Researcher: The target is 2-amino-4-hydroxy-6-hydroxymethyldihydropteridine pyrophosphokinase from Gammaproteobacteria: MTRVYVSIGSNIEPDYHVRAAVRALRERFGELVVSPVYRNPAVGFDGNDFYNLAVGFDTDLEPEALADWFRELEAKYGRRRGEGKFAARTLDLDLLTWDQAVIDRPGLRLPRDEILRYAFVLKPLADIAGDEHHPELHRSYRDLWADFQGEHEGMTRLELTP

The starting antibody Fv is: VH: QVQLQQSGAELVKPGASVKISCKASGVTDTLLYFNWVKQRPGKGLEWIGQINLQFGYPNYNGKFKGKATLTADKSSSTAYMQLSSLSSEDSAVYFCAREFVVGGIPMMVYWGQGTSVTVSS VL: DIQMTQTTSSLSASLGDRVTISCRASQDVDGYFNWYQQKPDGTVKLLIYYADFLQSGVPSRFSGSGSGTDYSLTISNLEQEDIATYFCQQSTMGRSTFGGGTKLEIK

Co-folded model of the target and the binder:
Amino acid sequence: MTRVYVSIGSNIEPDYHVRAAVRALRERFGELVVSPVYRNPAVGFDGNDFYNLAVGFDTDLEPEALADWFRELEAKYGRRRGEGKFAARTLDLDLLTWDQAVIDRPGLRLPRDEILRYAFVLKPLADIAGDEHHPELHRSYRDLWADFQGEHEGMTRLELTP
Amino acid sequence: QVQLQQSGAELVKPGASVKISCKASGVTDTLLYFNWVKQRPGKGLEWIGQINLQFGYPNYNGKFKGKATLTADKSSSTAYMQLSSLSSEDSAVYFCAREFVVGGIPMMVYWGQGTSVTVSS
Amino acid sequence: DIQMTQTTSSLSASLGDRVTISCRASQDVDGYFNWYQQKPDGTVKLLIYYADFLQSGVPSRFSGSGSGTDYSLTISNLEQEDIATYFCQQSTMGRSTFGGGTKLEIK
Repeated sequence: MTRVYVSIGSNIEPDYHVRAAVRALRERFGELVVSPVYRNPAVGFDGNDFYNLAVGFDTDLEPEALADWFRELEAKYGRRRGEGKFAARTLDLDLLTWDQAVIDRPGLRLPRDEILRYAFVLKPLADIAGDEHHPELHRSYRDLWADFQGEHEGMTRLELTP
Repeated sequence: QVQLQQSGAELVKPGASVKISCKASGVTDTLLYFNWVKQRPGKGLEWIGQINLQFGYPNYNGKFKGKATLTADKSSSTAYMQLSSLSSEDSAVYFCAREFVVGGIPMMVYWGQGTSVTVSS
Repeated sequence: DIQMTQTTSSLSASLGDRVTISCRASQDVDGYFNWYQQKPDGTVKLLIYYADFLQSGVPSRFSGSGSGTDYSLTISNLEQEDIATYFCQQSTMGRSTFGGGTKLEIK
């Protein structure tokens, strides 16, 4: 069993889709650690606000099998790769970490750079894995969030419990 | 208004190293990433990599691993690129560009003027 | 990694023409796709982001289109200042790949 953390996002009916994603993950993988849900404005262009959260769980699946499962779940909710620019982003799931693994091969990079790039990834991760350390920086996610100076003033915590 | 100021042209010998800089100035902002782009004479643009200014965490194009080393100084808002073991193929103009993200899509909005590196024997 | 192909390396057109520049990605880039202009003096600027959004300050005669693996940049009513090389770029997964460029000349 390997501890993994996953980022979840939605900007189309996001309350419904976030709840659906968490339900699907719980049914497939069992016990989850679920972060608070955050609303993020569509900065820099017109679009719907995103809901973002992080989820942790234990699994025997390898990163590639997890990614395949995530792509199938996304497809169930109407995401169609390759068919339209800005195809509806009803549900996005991304593997952020797979234990302390550092992987850099075609189609797979762990830990994900998005952890250090976006408040809406780092904050939820720090909420549920604050004492855990980034595999390459060797700093806790709590400390990384405390030092984070990227844009986050528009991000608000929601009272949604998925 | 963000401005990127790159260091001046370099004339270097084969086998040497060079370190070029890119300093951001303007309004205070939260743009965290510097990108580096290579352009050989008469050729297209080639992405070298990027560095997270906040945490000093680089991400390289595999072609440039071992050739380029990216560092950053957060206090001066300056990114650096060191090129090692220079050869004639490294003669190029090197651009820095600051990343802006729209809808989760990174794009290079702010570009420096370019730094010419010439490797000659 | 994702390869970006601009099969037309140079293109000649007349003032006032409508010009289309094509770019193909080796795999679906899901709209993580931008266009850049490089003027003859070497200056680079962003024209189109997210496949079809026009960057601030770019004339409305520029437009982008496409999805999946196939994208294009269109310049309507070509003007002298549009002499430049045009590059497509994908930006998925925090990485960038540029196309080889299409040099546009006025005949």

Modeller: All structures and binding effects here are predictions, not measurements.

Researcher: Numbering each chain sequentially, with target residues unprefixed, what do H:Q54R and L:D52P do?

Modeller: They are predicted to destabilize the complex greatly, so the starting design remains our reference. H:Gln54 originally hydrogen-bonds to the Asp147 backbone, and L:Asp52 pairs with Lys85. Proline cannot keep that salt bridge, but this candidate's placement is too uncertain to assign blame.

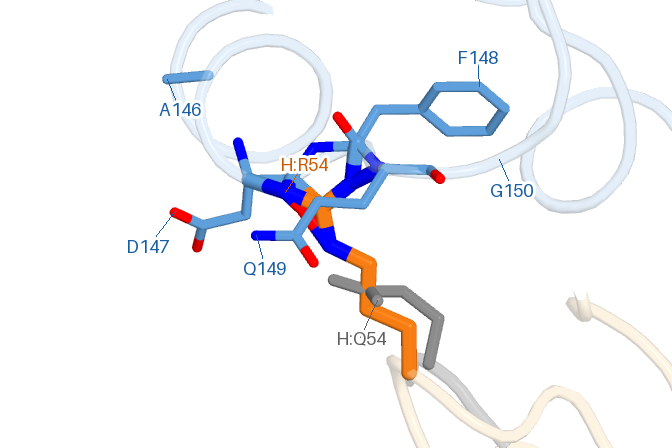
H:Q54R near Asp147 and Gln149, with the old side chain gray, the new orange and target residues blue. Here and below, any dashes link polar atoms that lie close in one sampled model; only those that persist from model to model count as bonds in the text.

Researcher: What about H:Y33W with L:F53N?

Modeller: This candidate scores above the reference and replaces it. In CDR-H1, H:Trp33 loses tyrosine's hydrogen bond to Asp113 but covers Leu116 as well as Arg117, while H:Asn59 picks up Asp113. L:Asn53 gives up packing against Phe45 and Phe86. The broader tryptophan ring may outweigh that loss, though neither mutation is isolated.

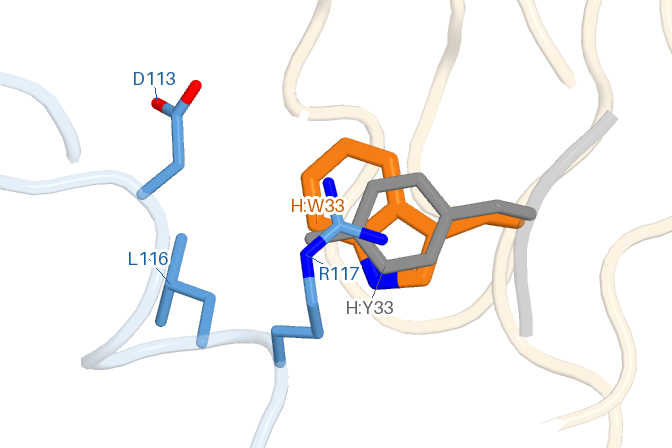
H:Y33W beside Asp113, Leu116 and Arg117.

Researcher: And H:D29H with L:G31W?

Modeller: The calculation disfavors them. H:His29 stays peripheral. L:Trp31 adds packing on Gly84 and Lys85, but L:Asp30 stops packing on Arg89, as does L:Tyr50 on Phe86, suggesting that the bulk disturbs its neighbors.

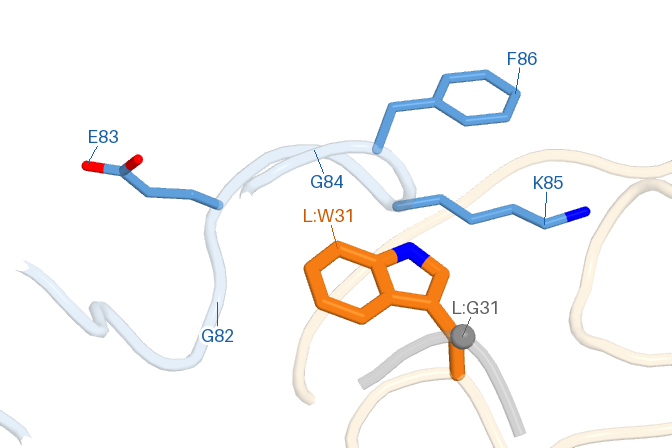
L:G31W beside Gly84, Lys85 and Phe86.

Researcher: H:D29Y with H:G103Y?

Modeller: That pair scores far below the reference. Beforehand, H:Asp29 only grazes Gln149, and H:Gly103 in CDR-H3 makes a backbone hydrogen bond with Val43. No reliable structure emerges to explain the drop.

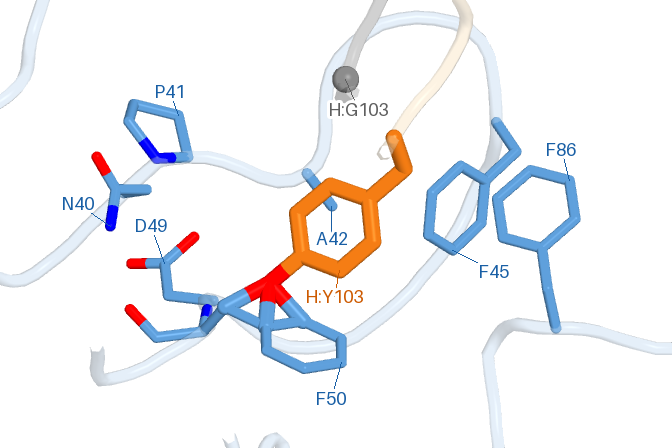
H:G103Y near Phe45 and Phe50.

Researcher: How do L:D30N and L:D52Y fare?

Modeller: They score level with the reference and are not kept. Salt bridges to Arg79, Arg89 and Lys85 disappear, perhaps offset by L:Tyr52 lying against Gly84 and Phe86 and by L:Tyr32 engaging Arg89.

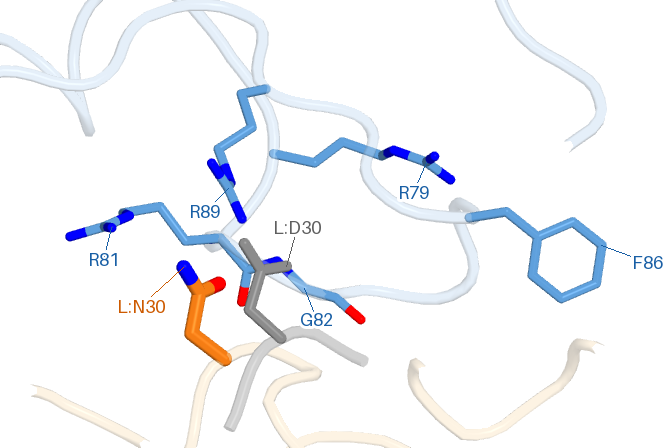
L:D30N near Arg79, Arg81 and Arg89.

Researcher: H:G104K with L:G94S?

Modeller: Little change is predicted, so the reference stands. H:Lys104 exchanges glycine's backbone bond to Tyr118 for a salt bridge with Asp94 and packing on Phe120, while L:Ser94 hydrogen-bonds to Asp113. The binder also shifts and H:Leu32 loses its packing, possibly cancelling those gains.

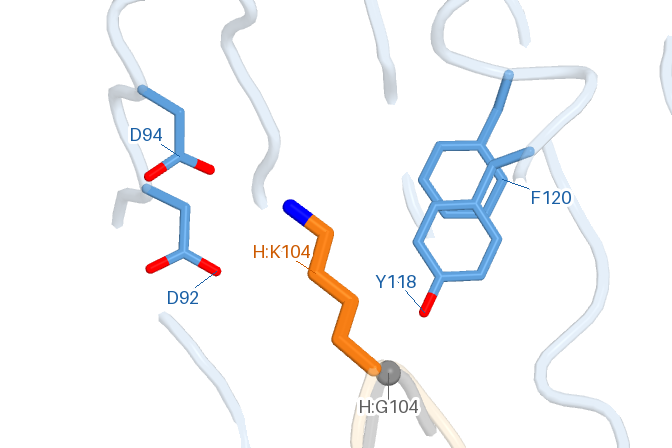
H:G104K near Asp94 and Phe120, with the old binder overlaid on the new pose.

Researcher: What if H:G103Y and H:G104K come together?

Modeller: They are predicted to stabilize the complex, giving a new reference. Replacing the glycines' backbone bonds, H:Tyr103 rests against Phe50 and Phe120 and hydrogen-bonds to the target's Asn52. H:Lys104 bridges Asp92 and Asp94 while lying along Tyr118 and Phe120. Ring and amine appear to suit this aromatic, acidic site. Neither mutation's earlier pairing helps, so context seems to matter.

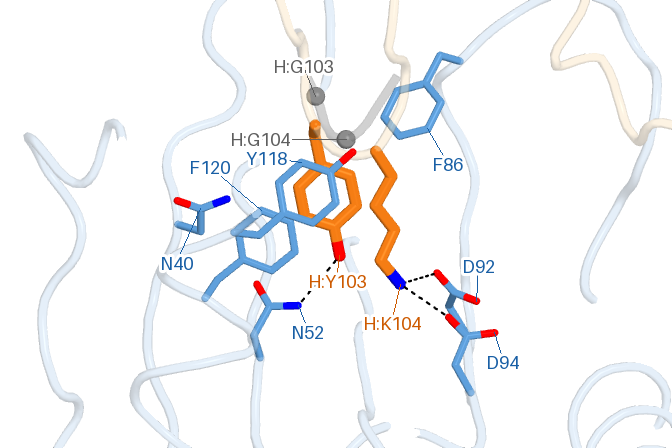
H:G103Y and H:G104K near Asn52, Asp92, Asp94 and Phe120, with the old binder overlaid on the new pose.

Researcher: H:Y57W with L:G94D?

Modeller: The calculation is indifferent, and neither is retained. In CDR-H2, H:Trp57 preserves tyrosine's contacts with Leu116, His134, Glu136 and Leu137, adding Asp113. L:Asp94 gains a salt bridge to Arg112 but approaches Asp113 and Glu114, so repulsion may offset attraction.

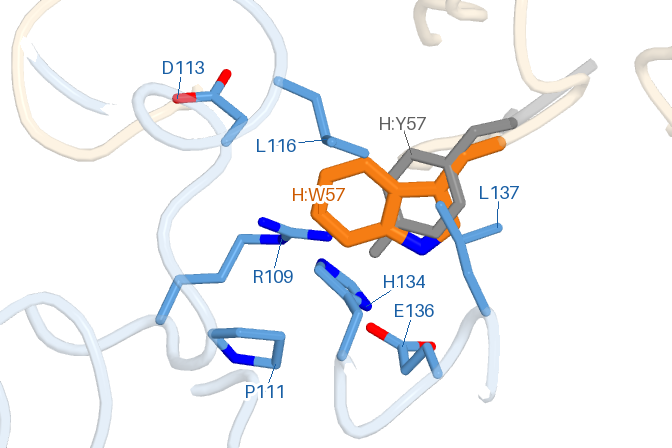
H:Y57W among Leu116, His134, Glu136 and Leu137.

Researcher: And H:D29F with H:F55Y?

Modeller: This candidate scores about the same and is set aside. H:Phe29 removes a negative charge near Glu151 but hardly reaches the target. H:Tyr55 still covers Leu116 and Leu144, swaps Phe148 for Leu137 and bonds to the Leu144 backbone, apparently an even exchange.

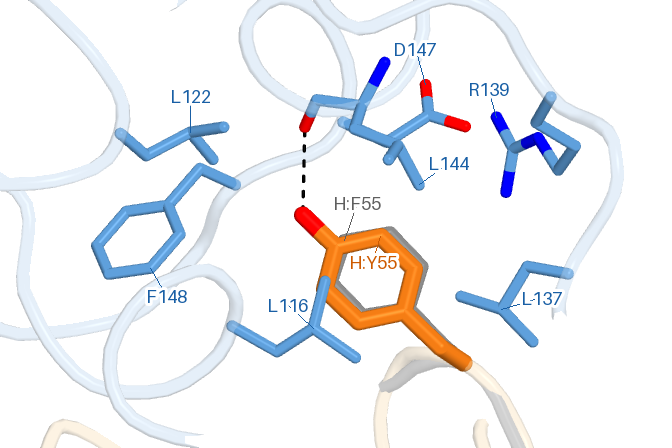
H:F55Y among Leu116, Leu137, Leu144 and Phe148.

Researcher: H:Y103R with L:D52Y?

Modeller: These are expected to hurt. H:Arg103 lies against Phe45 and Phe50 but loses Phe120 and the hydrogen bond to Asn52. L:Tyr52 replaces a marginal Lys85 contact with contacts to Gly82 and Gly84. Losing H:Tyr103 is the likelier cause, though the pairing leaves that unproven.

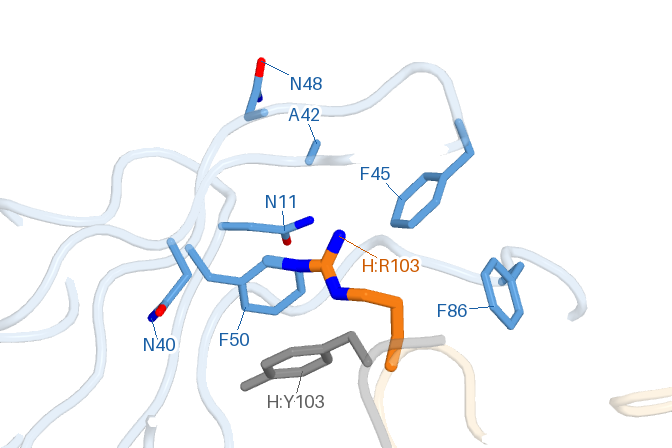
H:Y103R near Phe45 and Phe50.

Researcher: What about H:K104R with L:Y50S?

Modeller: They come out neutral in the prediction, leaving the reference unchanged. H:Arg104 keeps Asp94 and the aromatic packing, but loses Asp92 and nears the positive Arg112. It also reaches Phe86, perhaps compensating as L:Ser50 largely lets go of that ring and drops the Arg89 bond.

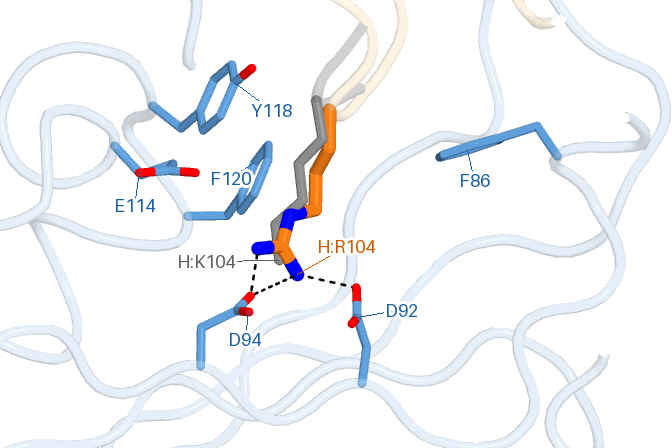
H:K104R near Phe86, Asp92 and Asp94.

Researcher: H:N52D with L:D30L?

Modeller: Neither help nor harm is expected, so both are dropped. Heavy-chain position 52 has little target contact either way. L:Leu30 trades the Arg79 salt bridge for packing on Arg81 and a backbone bond with Gly82, plausibly of similar value.

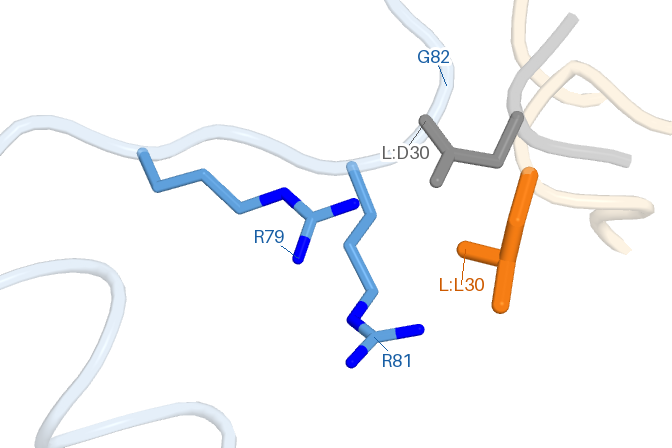
L:D30L beside Arg79, Arg81 and Gly82.

Researcher: How about H:L31N with H:Q54N?

Modeller: The calculation favors this candidate, which becomes the reference. Where leucine has no lasting contact, H:Asn31 hydrogen-bonds to the backbones of Leu116 and Arg117 and meets Phe148 and Gly150. H:Asn54 keeps the Asp147 backbone bond and adds one to Gln149. Short amides seem well matched to this exposed backbone, although the credit cannot be divided.

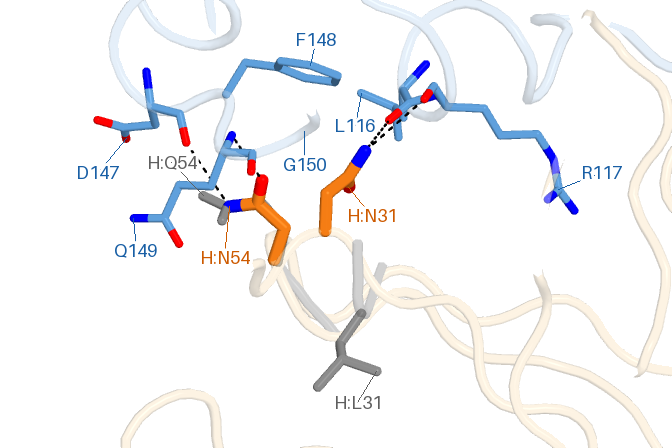
H:L31N and H:Q54N near Leu116, Arg117, Asp147 and Gln149, with the old binder overlaid on the new pose.

Researcher: H:L53V with H:V102I?

Modeller: They score alongside the reference, which stays. Neither H:Leu53 nor H:Val53 engages the target steadily, and H:Ile102 covers Gly44, Phe45 and Phe86 just as valine does.

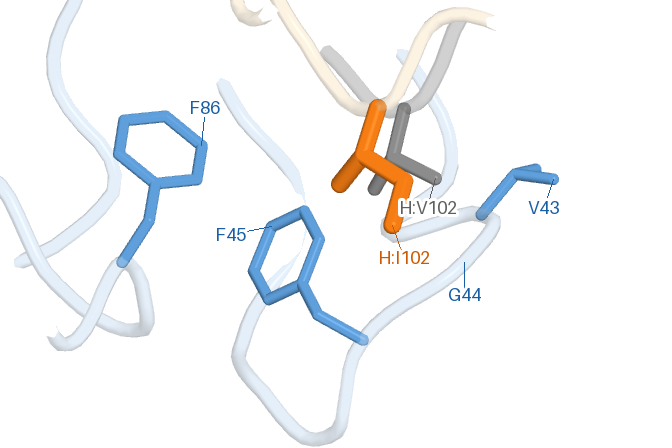
H:V102I beside Gly44, Phe45 and Phe86.

Researcher: And H:V102I with L:S91N?

Modeller: Predicted stability hardly moves, and neither is adopted. H:Ile102 loses Phe86 here, while L:Asn91 in CDR-L3, like serine, finds no consistent partner.

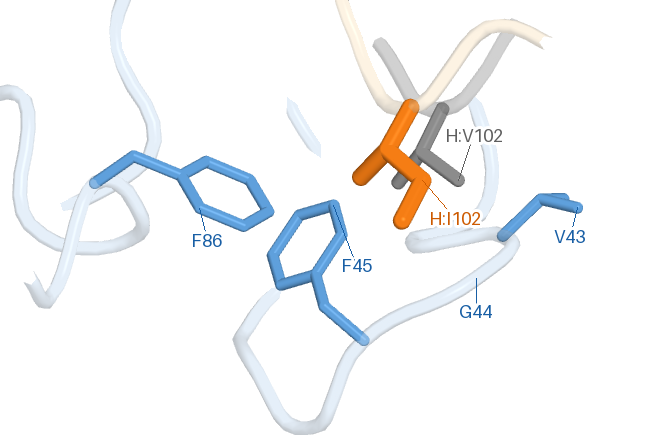
H:V102I near Val43, Gly44, Phe45 and Phe86.

Researcher: H:V102I with L:G94S?

Modeller: The calculation gives a tie, so the reference holds. H:Ile102 matches valine's contacts. L:Ser94 turns a glancing contact with Asp113 into a hydrogen bond, but H:Asn59 loses its packing on Arg109.

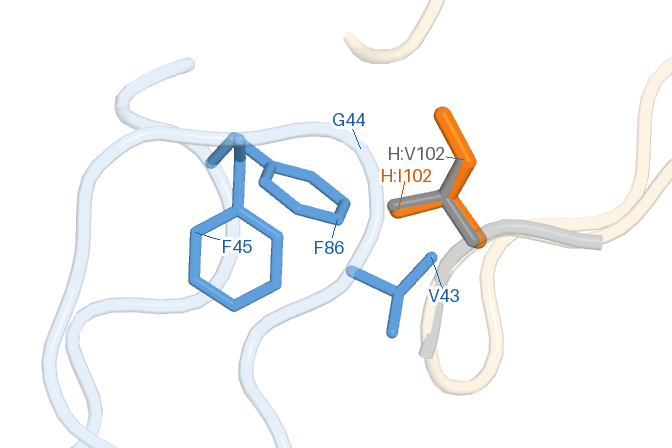
H:V102I with target residues Gly44, Phe45 and Phe86.

Researcher: H:V102I with L:S91Y?

Modeller: No net effect is predicted, and the pair is left out. H:Ile102 packs as valine does. L:Tyr91 reaches Asp113 and Arg117 with new hydrogen bonds, possibly offset by contacts lost at H:Asn59 and L:Asp30.

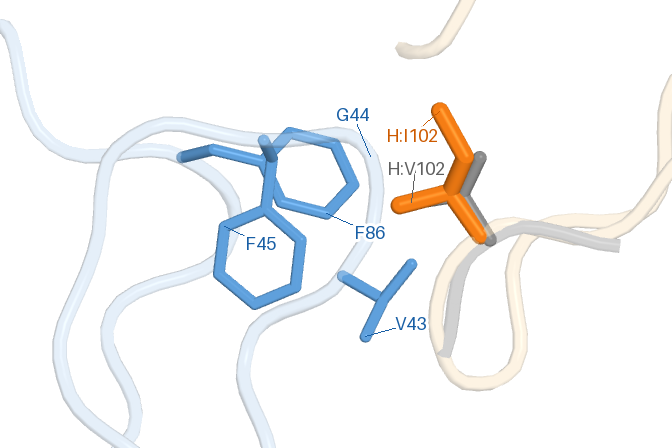
H:V102I and the nearby Phe45 and Phe86.

Researcher: Which design is best overall?

Modeller: The one carrying H:L31N, H:Y33W, H:Q54N, H:G103Y, H:G104K and L:F53N. It scores far above the start, with a confidently predicted interface: VH: QVQLQQSGAELVKPGASVKISCKASGVTDTNLWFNWVKQRPGKGLEWIGQINLNFGYPNYNGKFKGKATLTADKSSSTAYMQLSSLSSEDSAVYFCAREFVVYKIPMMVYWGQGTSVTVSS VL: DIQMTQTTSSLSASLGDRVTISCRASQDVDGYFNWYQQKPDGTVKLLIYYADNLQSGVPSRFSGSGSGTDYSLTISNLEQEDIATYFCQQSTMGRSTFGGGTKLEIK

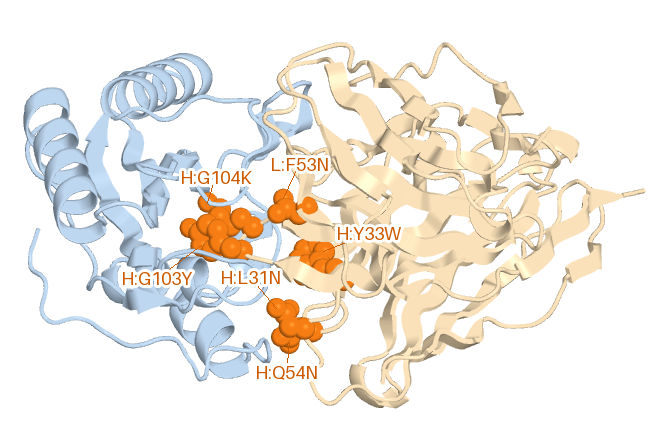
The final complex, with the target pale blue, the binder pale orange and mutated side chains as orange spheres.

Researcher: What does this target want from a binder?

Modeller: The predictions favor a CDR-H3 with tyrosine at H:103 against Phe50 and Phe120, together with a long positive side chain at H:104 reaching Asp94 and, with lysine, Asp92. Valine suffices at H:102. Around Leu116, they favor aromatics at H:33, H:55 and H:57, with H:Glu99 and H:Gln50 holding Arg117. Short amides at H:31 and H:54 suit the target's backbone. L:Asp30 pairs with Arg79 and Arg81, though its charge appears replaceable.

Judging from paired mutations, the predictions argue against arginine at H:103, tryptophan at L:31, and the combinations H:Q54R with L:D52P and H:D29Y with H:G103Y. Extra polar contacts from CDR-L3 bring no evident computed gain.